A nanobody against a Pantoea antitoxin

The site on this Pantoea antitoxin posed a problem of mixed chemistry. Acidic side chains lay beside small nonpolar ones on a helix, and the neighbouring strands carried both hydrocarbon and polar groups. A binder had to cover this surface while compensating the polar atoms it removed from water.

Target sequence: MRYPVDVIPSSCGFIIFCRDIPEAQGHGETSECALQNCRETLIAVLDDRFTAREAIPLPGEVDGHFIDVPLSIAAKVLLLNEVVEQGVSNSELAKRIGLPRQEITRILNLNHTTKIDTIQKAMSALGKTLMLRVC

Starting nanobody (VHH): QVQLQESGGGLEQPGGSLRLSCATSGVISSINAMGWYRQAPGKQRELVATFLSDGSTHYADFVEGRFTISRDNAKNTVYLQMNGLRPEDTAVYYCHAYLRPRGSSRLGSYWGQGTQVTVSS

In silico complex, binder last:
Amino acid sequence: MRYPVDVIPSSCGFIIFCRDIPEAQGHGETSECALQNCRETLIAVLDDRFTAREAIPLPGEVDGHFIDVPLSIAAKVLLLNEVVEQGVSNSELAKRIGLPRQEITRILNLNHTTKIDTIQKAMSALGKTLMLRVC
Amino acid sequence: QVQLQESGGGLEQPGGSLRLSCATSGVISSINAMGWYRQAPGKQRELVATFLSDGSTHYADFVEGRFTISRDNAKNTVYLQMNGLRPEDTAVYYCHAYLRPRGSSRLGSYWGQGTQVTVSS
Repeated sequence: MRYPVDVIPSSCGFIIFCRDIPEAQGHGETSECALQNCRETLIAVLDDRFTAREAIPLPGEVDGHFIDVPLSIAAKVLLLNEVVEQGVSNSELAKRIGLPRQEITRILNLNHTTKIDTIQKAMSALGKTLMLRVC
Repeated sequence: QVQLQESGGGLEQPGGSLRLSCATSGVISSINAMGWYRQAPGKQRELVATFLSDGSTHYADFVEGRFTISRDNAKNTVYLQMNGLRPEDTAVYYCHAYLRPRGSSRLGSYWGQGTQVTVSS
């Protein structure tokens, strides 16, 4: 999952904006530093979207610079978007999977590690299948 | 908890002016950036202006020199001076900040509740 970014020169260095998530930005004296800072801000934006239970825009086409989202986070993003799209509550999802409601809260939180098989089980309870490709 | 509160929105005529304010509450270790975003009905939220921790600013192209972002470091408050208002500036204006609360090593993303700006003839 790769988010395309724009790199813009500034008086103090560089500003980087994520095209698909307008609040995701970074700045630094070098383009490399600005890109790393934009990664941190992107993760902070994703955390906020998880807390708010808001869908996360999926990335458009990469034509230049981009930010990689770690696979563990990307899997949770896809789960969150499906939960939001279907309007399924944490209590209902817990019932479908056979897990405590507190465990659903952890699965839908980027600050908790979740096994990929648990994320797959949650997706299956929503009628969806997670698939991986190596390119 | 960190909260952002916007004020200064309202109804104005074309060519008029408004000054938006965004006050930050809570105990804050650092602020990475503060800025303004807007959302008109049926449209996506878009950047208006951002004030960065190094003192630099960035504006969306549609601003065309009409708006000025500034920050009062003593009050952790950011302002948007909006001049030459046009009907297409009608939107809800949101304050956004990247900051670390005191006692946290984690950068957080925070939104205000929004303030309505309406420009009509």

Residues are numbered sequentially along each chain, not by an antibody scheme. All structures and binding outcomes here were predicted by computer rather than measured. Each variant was built on, and compared with, the best design so far, called the reference.

1. With p.Ala33Leu + p.His58Tyr, computed binding went down sharply. In the starting nanobody, Ala33 of CDR1 had only grazed target Gln25, while His58 of CDR2 rested against target Ile8 and Phe17. Both replacements added bulk, but the variant could not be placed reliably on the target, and their effects could not be separated.

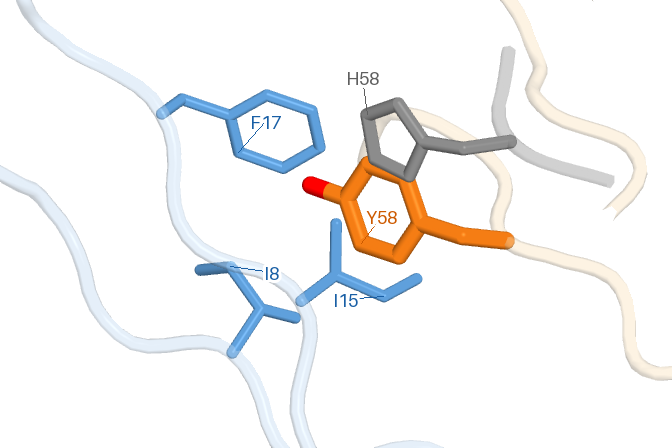
The p.His58Tyr substitution near target Ile8, Ile15 and Phe17, with the old side chain gray, the new one orange and target residues blue. In every panel, a dashed line is a polar contact in that particular model; the text goes by what most predictions agree on, which may be fewer bonds.

2. On its own, p.His58Tyr was predicted to weaken binding greatly. Again no dependable complex emerged, so this substitution was enough to account for the preceding loss. Tyrosine is longer than histidine and may have been harder to accommodate beside target Ile8 and Phe17.

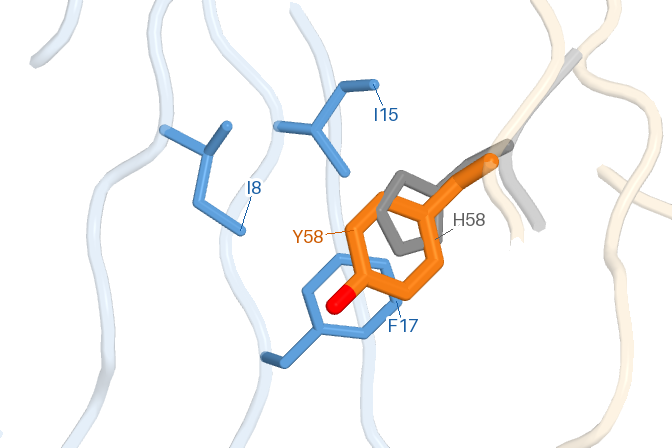
The p.His58Tyr substitution beside target Ile8, Ile15 and Phe17.

3. The pair p.Leu52Ile + p.His58Tyr was predicted to be strongly deleterious. In CDR2, Ile52 kept leucine's contacts with target Ile15 and His27, and Tyr58 still met target Ile8 and Phe17. Binder Tyr37 gained a hydrogen bond to the backbone of target Pro22, and binder Thr50 reached Phe17, while binder Ser109 left target Ala44. These shifts did not explain so large a loss, but every variant carrying Tyr58 had fared badly.

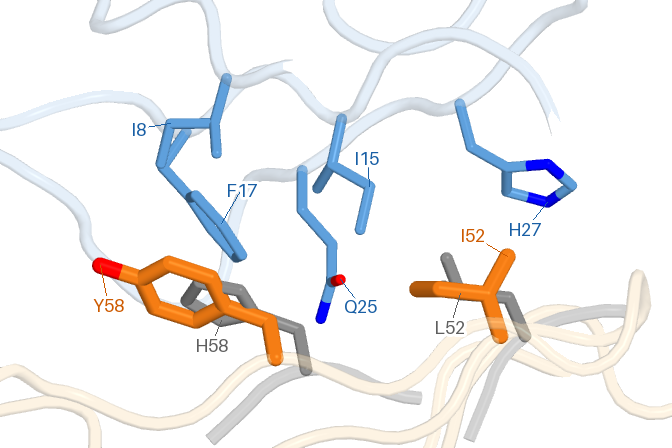
The p.Leu52Ile + p.His58Tyr substitutions with target Ile8, Ile15, Phe17, Gln25 and His27.

4. The variant with p.Ala33Leu + p.Tyr98Phe was predicted to bind far better and became the reference. Leu33 now lay against target Gln25, which also formed a new hydrogen bond with framework Tyr37 of the binder. In CDR3, Tyr98 had hydrogen-bonded to the backbone of target Glu23 and Ala24. Phe98 gave up that bonding and the contact with Gln25, but stayed against target Glu23, Thr41, Ala44 and Val45. A purely nonpolar ring may have suited this patch better, although this comparison could not divide the credit between the substitutions.

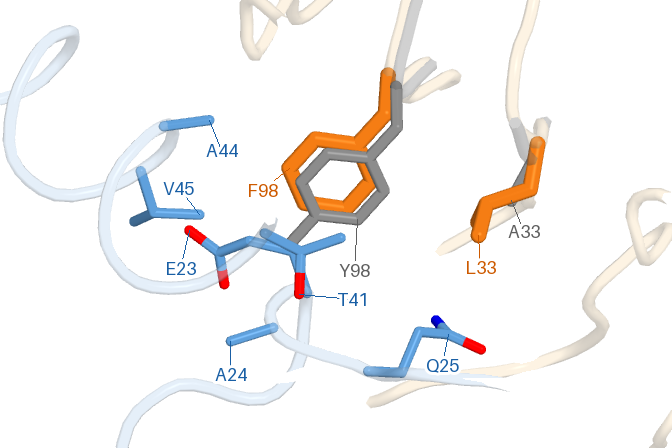
The p.Ala33Leu + p.Tyr98Phe substitutions among target Glu23, Ala24, Gln25, Thr41, Ala44 and Val45.

5. Predicted binding was much weaker with p.Arg106Gly + p.Ser109Gly, both in CDR3. Arg106 had touched and hydrogen-bonded to target Asn111, whereas Gly106 made no lasting contact. Gly109 exchanged serine's fit against target Ala44 and Val45 for a backbone hydrogen bond to target Asp48. The missing side chains, or the flexibility that glycine brings to a loop, could have outweighed that bond.

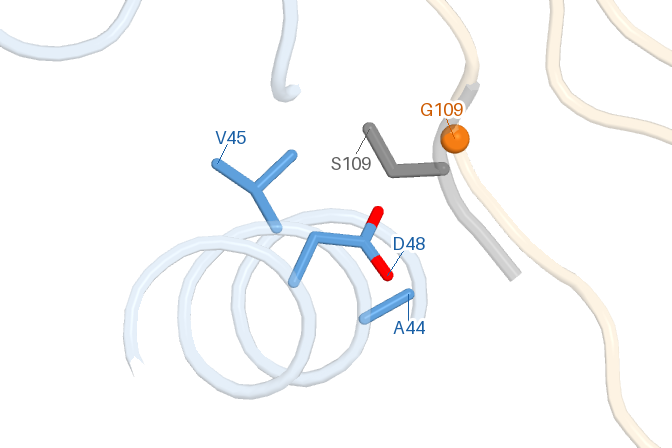
The p.Ser109Gly substitution near target Ala44, Val45 and Asp48.

6. The substitution p.Ser109Val was predicted to weaken binding. Valine met the same nonpolar target residues as serine, Ala44 and Val45, but binder Tyr37 lost touch with target Pro22, and binder His96 with target Glu23. The branched side chain may have nudged the partners apart elsewhere.

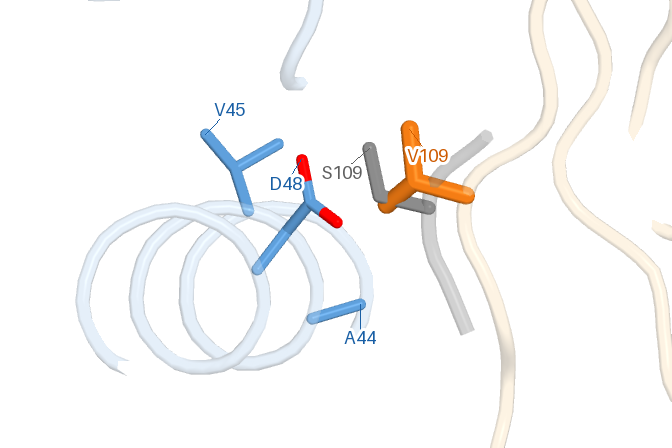
The p.Ser109Val substitution beside target Ala44, Val45 and Asp48.

7. Computed binding fell steeply with p.Thr50Glu + p.Gly108Arg. Thr50 of CDR2 had nestled against target Gln25 and hydrogen-bonded to it, while Gly108 of CDR3 had only brushed target Ala44. The variant yielded no trustworthy binding geometry. Either long, charged side chain might have been difficult to house where a small one had stood.

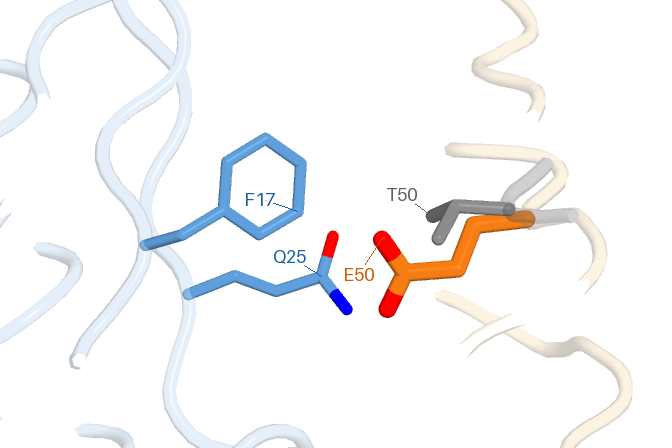
The p.Thr50Glu substitution near target Phe17 and Gln25, with the variant overlaid on the reference pose.

8. The variant carrying p.Leu107Ala was predicted to bind much worse. Leu107 of CDR3 had covered Glu40, Thr41 and Ala44 on the target helix, and with alanine the placement of the nanobody became uncertain. A methyl group was probably too small to fill the same space.

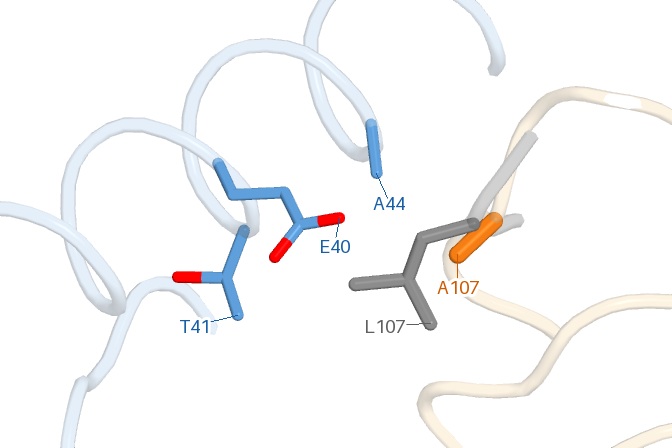
The p.Leu107Ala substitution at target Glu40, Thr41 and Ala44, overlaid on the reference pose.

9. For p.Arg100Gln, predicted binding was far weaker. Arg100 of CDR3 had formed a salt bridge with target Glu40. Glutamine can donate hydrogen bonds but is shorter and uncharged, and no credible complex was obtained. This suggested that the charge pairing helped to hold the loop on the helix.

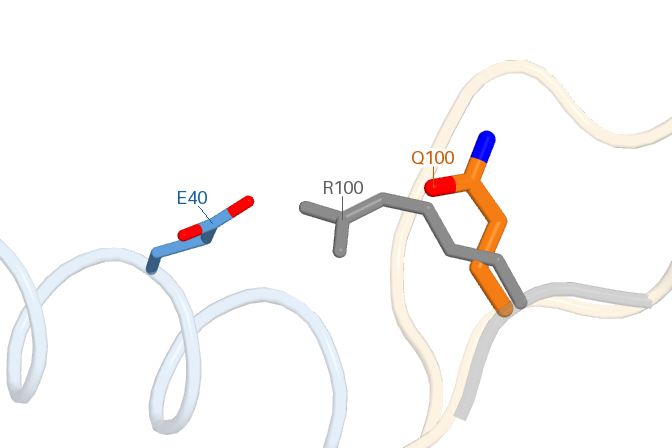
The p.Arg100Gln substitution opposite target Glu40, overlaid on the reference pose.

10. With p.Leu52Ile, computed binding went up, and the variant became the reference. Leucine had touched target Ile15 and His27, whereas isoleucine retained only His27, so the contacts did not explain the gain. Branching nearer the backbone may have steadied this part of CDR2. The result also suggested that Tyr58 had been the liability in variant 3.

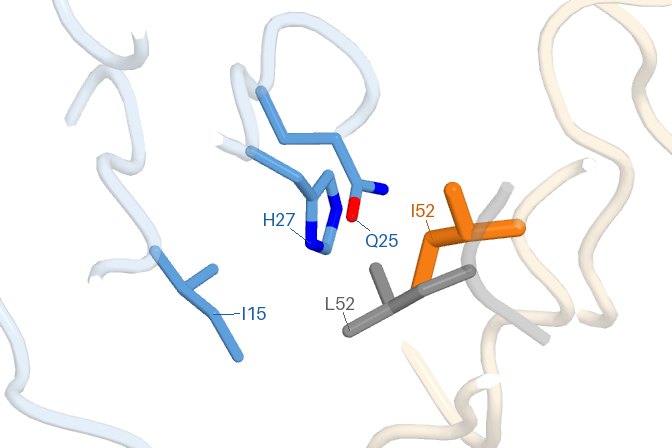
The p.Leu52Ile substitution with target Ile15, Gln25 and His27.

11. The combination p.Ile52Lys + p.Phe98Arg was predicted to weaken binding severely, and its mode of binding was unresolved. Ile52 had leaned on target His27, and Phe98 had sat among target Glu23, Thr41, Ala44 and Val45. Both substitutions put a flexible cation in place of a hydrophobic group, which may have been costly to shield from water.

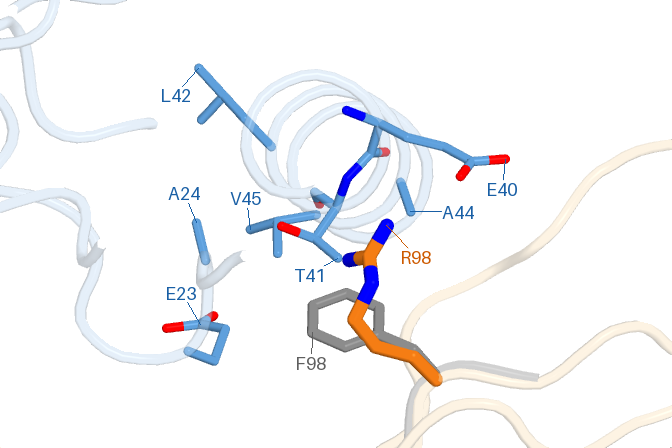
The p.Phe98Arg substitution near target Glu23, Glu40, Thr41, Ala44 and Val45, overlaid on the reference pose.

12. The reversion p.Phe98Tyr was predicted to be highly deleterious. It added only a hydroxyl to the ring that faced target Glu23, Thr41, Ala44 and Val45, yet left no well-defined complex. Phenylalanine was therefore preferred in its own right, at least alongside binder Leu33 and Ile52. The hydroxyl's earlier hydrogen bonding may not have repaid the cost of burying it.

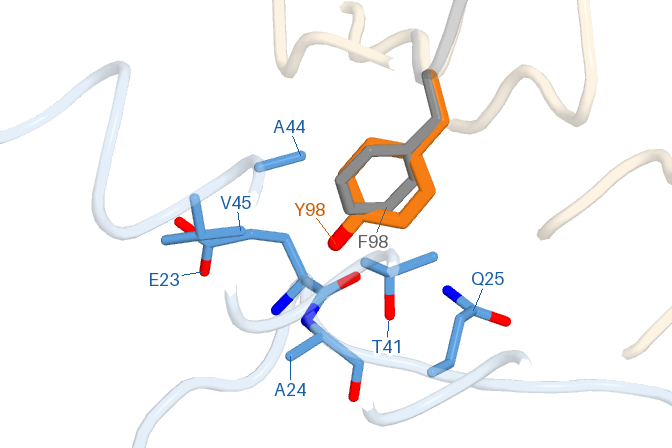
The p.Phe98Tyr substitution among target Glu23, Ala24, Gln25, Thr41, Ala44 and Val45, overlaid on the reference pose.

13. With p.Leu107Phe, the nanobody was predicted to bind far worse and could not be positioned with any certainty. A broad, flat ring presumably could not reproduce leucine's fit over target Glu40, Thr41 and Ala44. Taken with the alanine result, this pointed to a need for a particular size and shape.

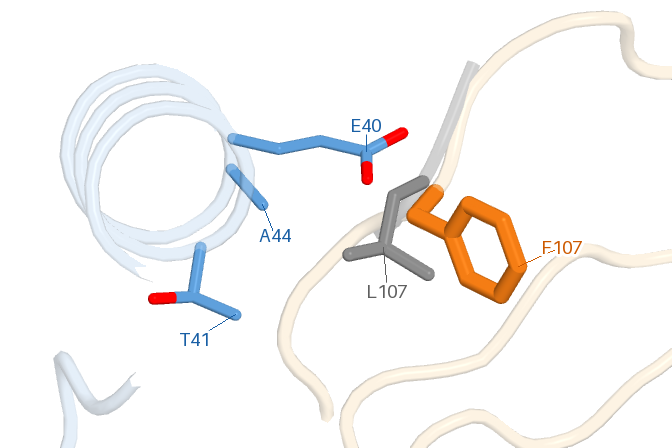
The p.Leu107Phe substitution at target Glu40, Thr41 and Ala44, overlaid on the reference pose.

14. Computed binding went down with p.Phe98Arg alone, and the nanobody shifted on the target. Arg98 touched and hydrogen-bonded to target Thr41 but gave up the ring's contacts with Glu23, Ala44 and Val45. Binder Asn32 and Tyr37 gained hydrogen bonds to the backbone of target His27 and Pro22, respectively, while binder Leu33, His58 and His96 parted from target Gln25, Ile15 and Glu23. The new polar bonds apparently did not make up for the lost packing. The decline was milder than in variant 11, suggesting that Lys52 had contributed there.

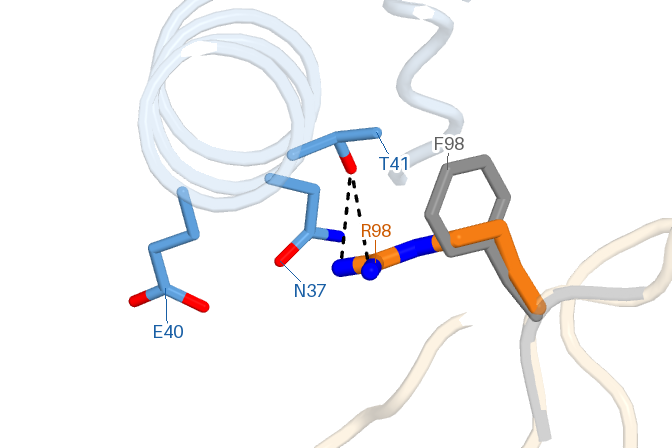
The p.Phe98Arg substitution near target Asn37, Glu40 and Thr41, with the reference nanobody overlaid on the new pose.

15. Predicted binding was much weaker for p.Phe98Thr + p.Arg106Gln. Of the ring's target partners, Thr98 reached only Thr41. Gln106 lay against target Glu40, without arginine's hydrogen bond to target Asn111 or the salt bridge to target Asp47 seen in this reference. Binder Asn32 and Leu33 found new contacts at target His27 and Gly26, but binder Thr50, His58 and Leu107 each lost some. Either the smaller nonpolar surface or the missing charge could have been responsible.

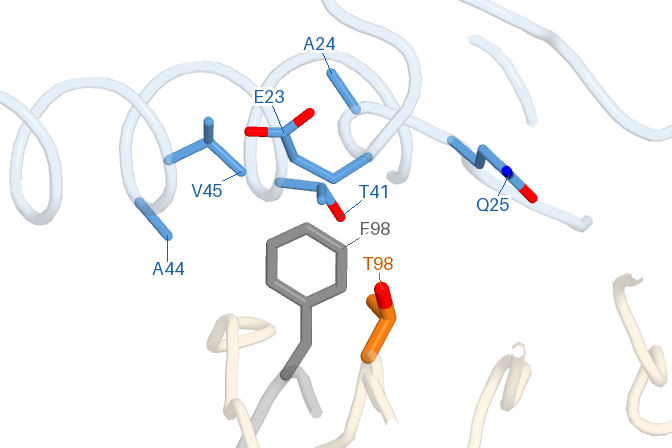
The p.Phe98Thr substitution with target Glu23, Ala24, Gln25, Thr41, Ala44 and Val45.

16. The substitution p.Leu107Val was predicted to weaken binding greatly. The shorter valine only skimmed target Glu40 and Ala44 and no longer met Thr41. Binder Ile52 gained contact with target Ile15, but neighbouring Arg106 in CDR3 lost its salt bridge to target Asp47. Leucine's reach thus seemed both to cover the helix and to help position the loop.

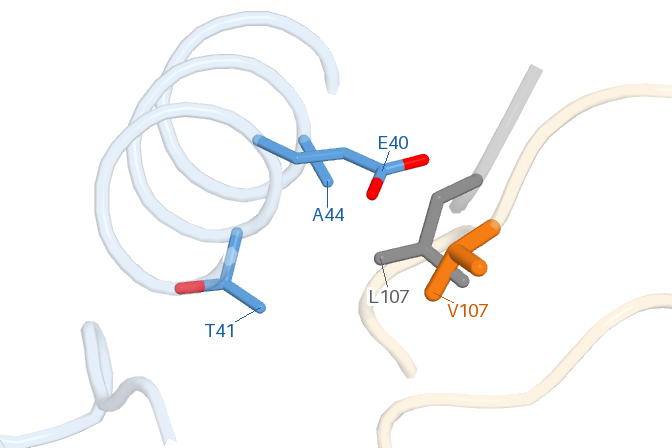
The p.Leu107Val substitution at target Glu40, Thr41 and Ala44.

The best design was variant 10, which carried p.Ala33Leu + p.Leu52Ile + p.Tyr98Phe. It was predicted to bind far better than the starting nanobody, with a confidently modelled interface.

Final sequence: QVQLQESGGGLEQPGGSLRLSCATSGVISSINLMGWYRQAPGKQRELVATFISDGSTHYADFVEGRFTISRDNAKNTVYLQMNGLRPEDTAVYYCHAFLRPRGSSRLGSYWGQGTQVTVSS

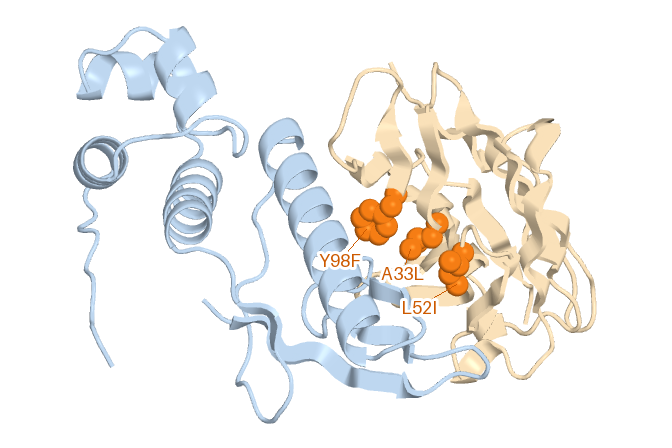
The final complex, with the target pale blue, the nanobody pale orange and the side chains that differ from the start as orange spheres.

The predictions favored a closely fitted nonpolar centre in CDR3: Phe98 against target Glu23, Thr41, Ala44 and Val45, and Leu107 over target Glu40, Thr41 and Ala44. Beside it, they favored Arg100 paired with target Glu40 and a small serine at binder position 109. Arg106, which engaged target Asp47 and Asn111, also seemed worth keeping, though it was never changed alone.

On the strands, the predictions favored Ile52 against target His27 and His58 against target Ile15 and Phe17. Binder Leu33, Tyr37 and Thr50 surrounded target Gln25, but their individual contributions were not established. The changes to avoid, by prediction, were polar or charged groups at binder position 98, a smaller or aromatic residue at 107, loss of the charge at 100, tyrosine at 58 and valine at 109. Throughout, shape appeared to count for more than added hydrogen bonds or hydrophobic bulk.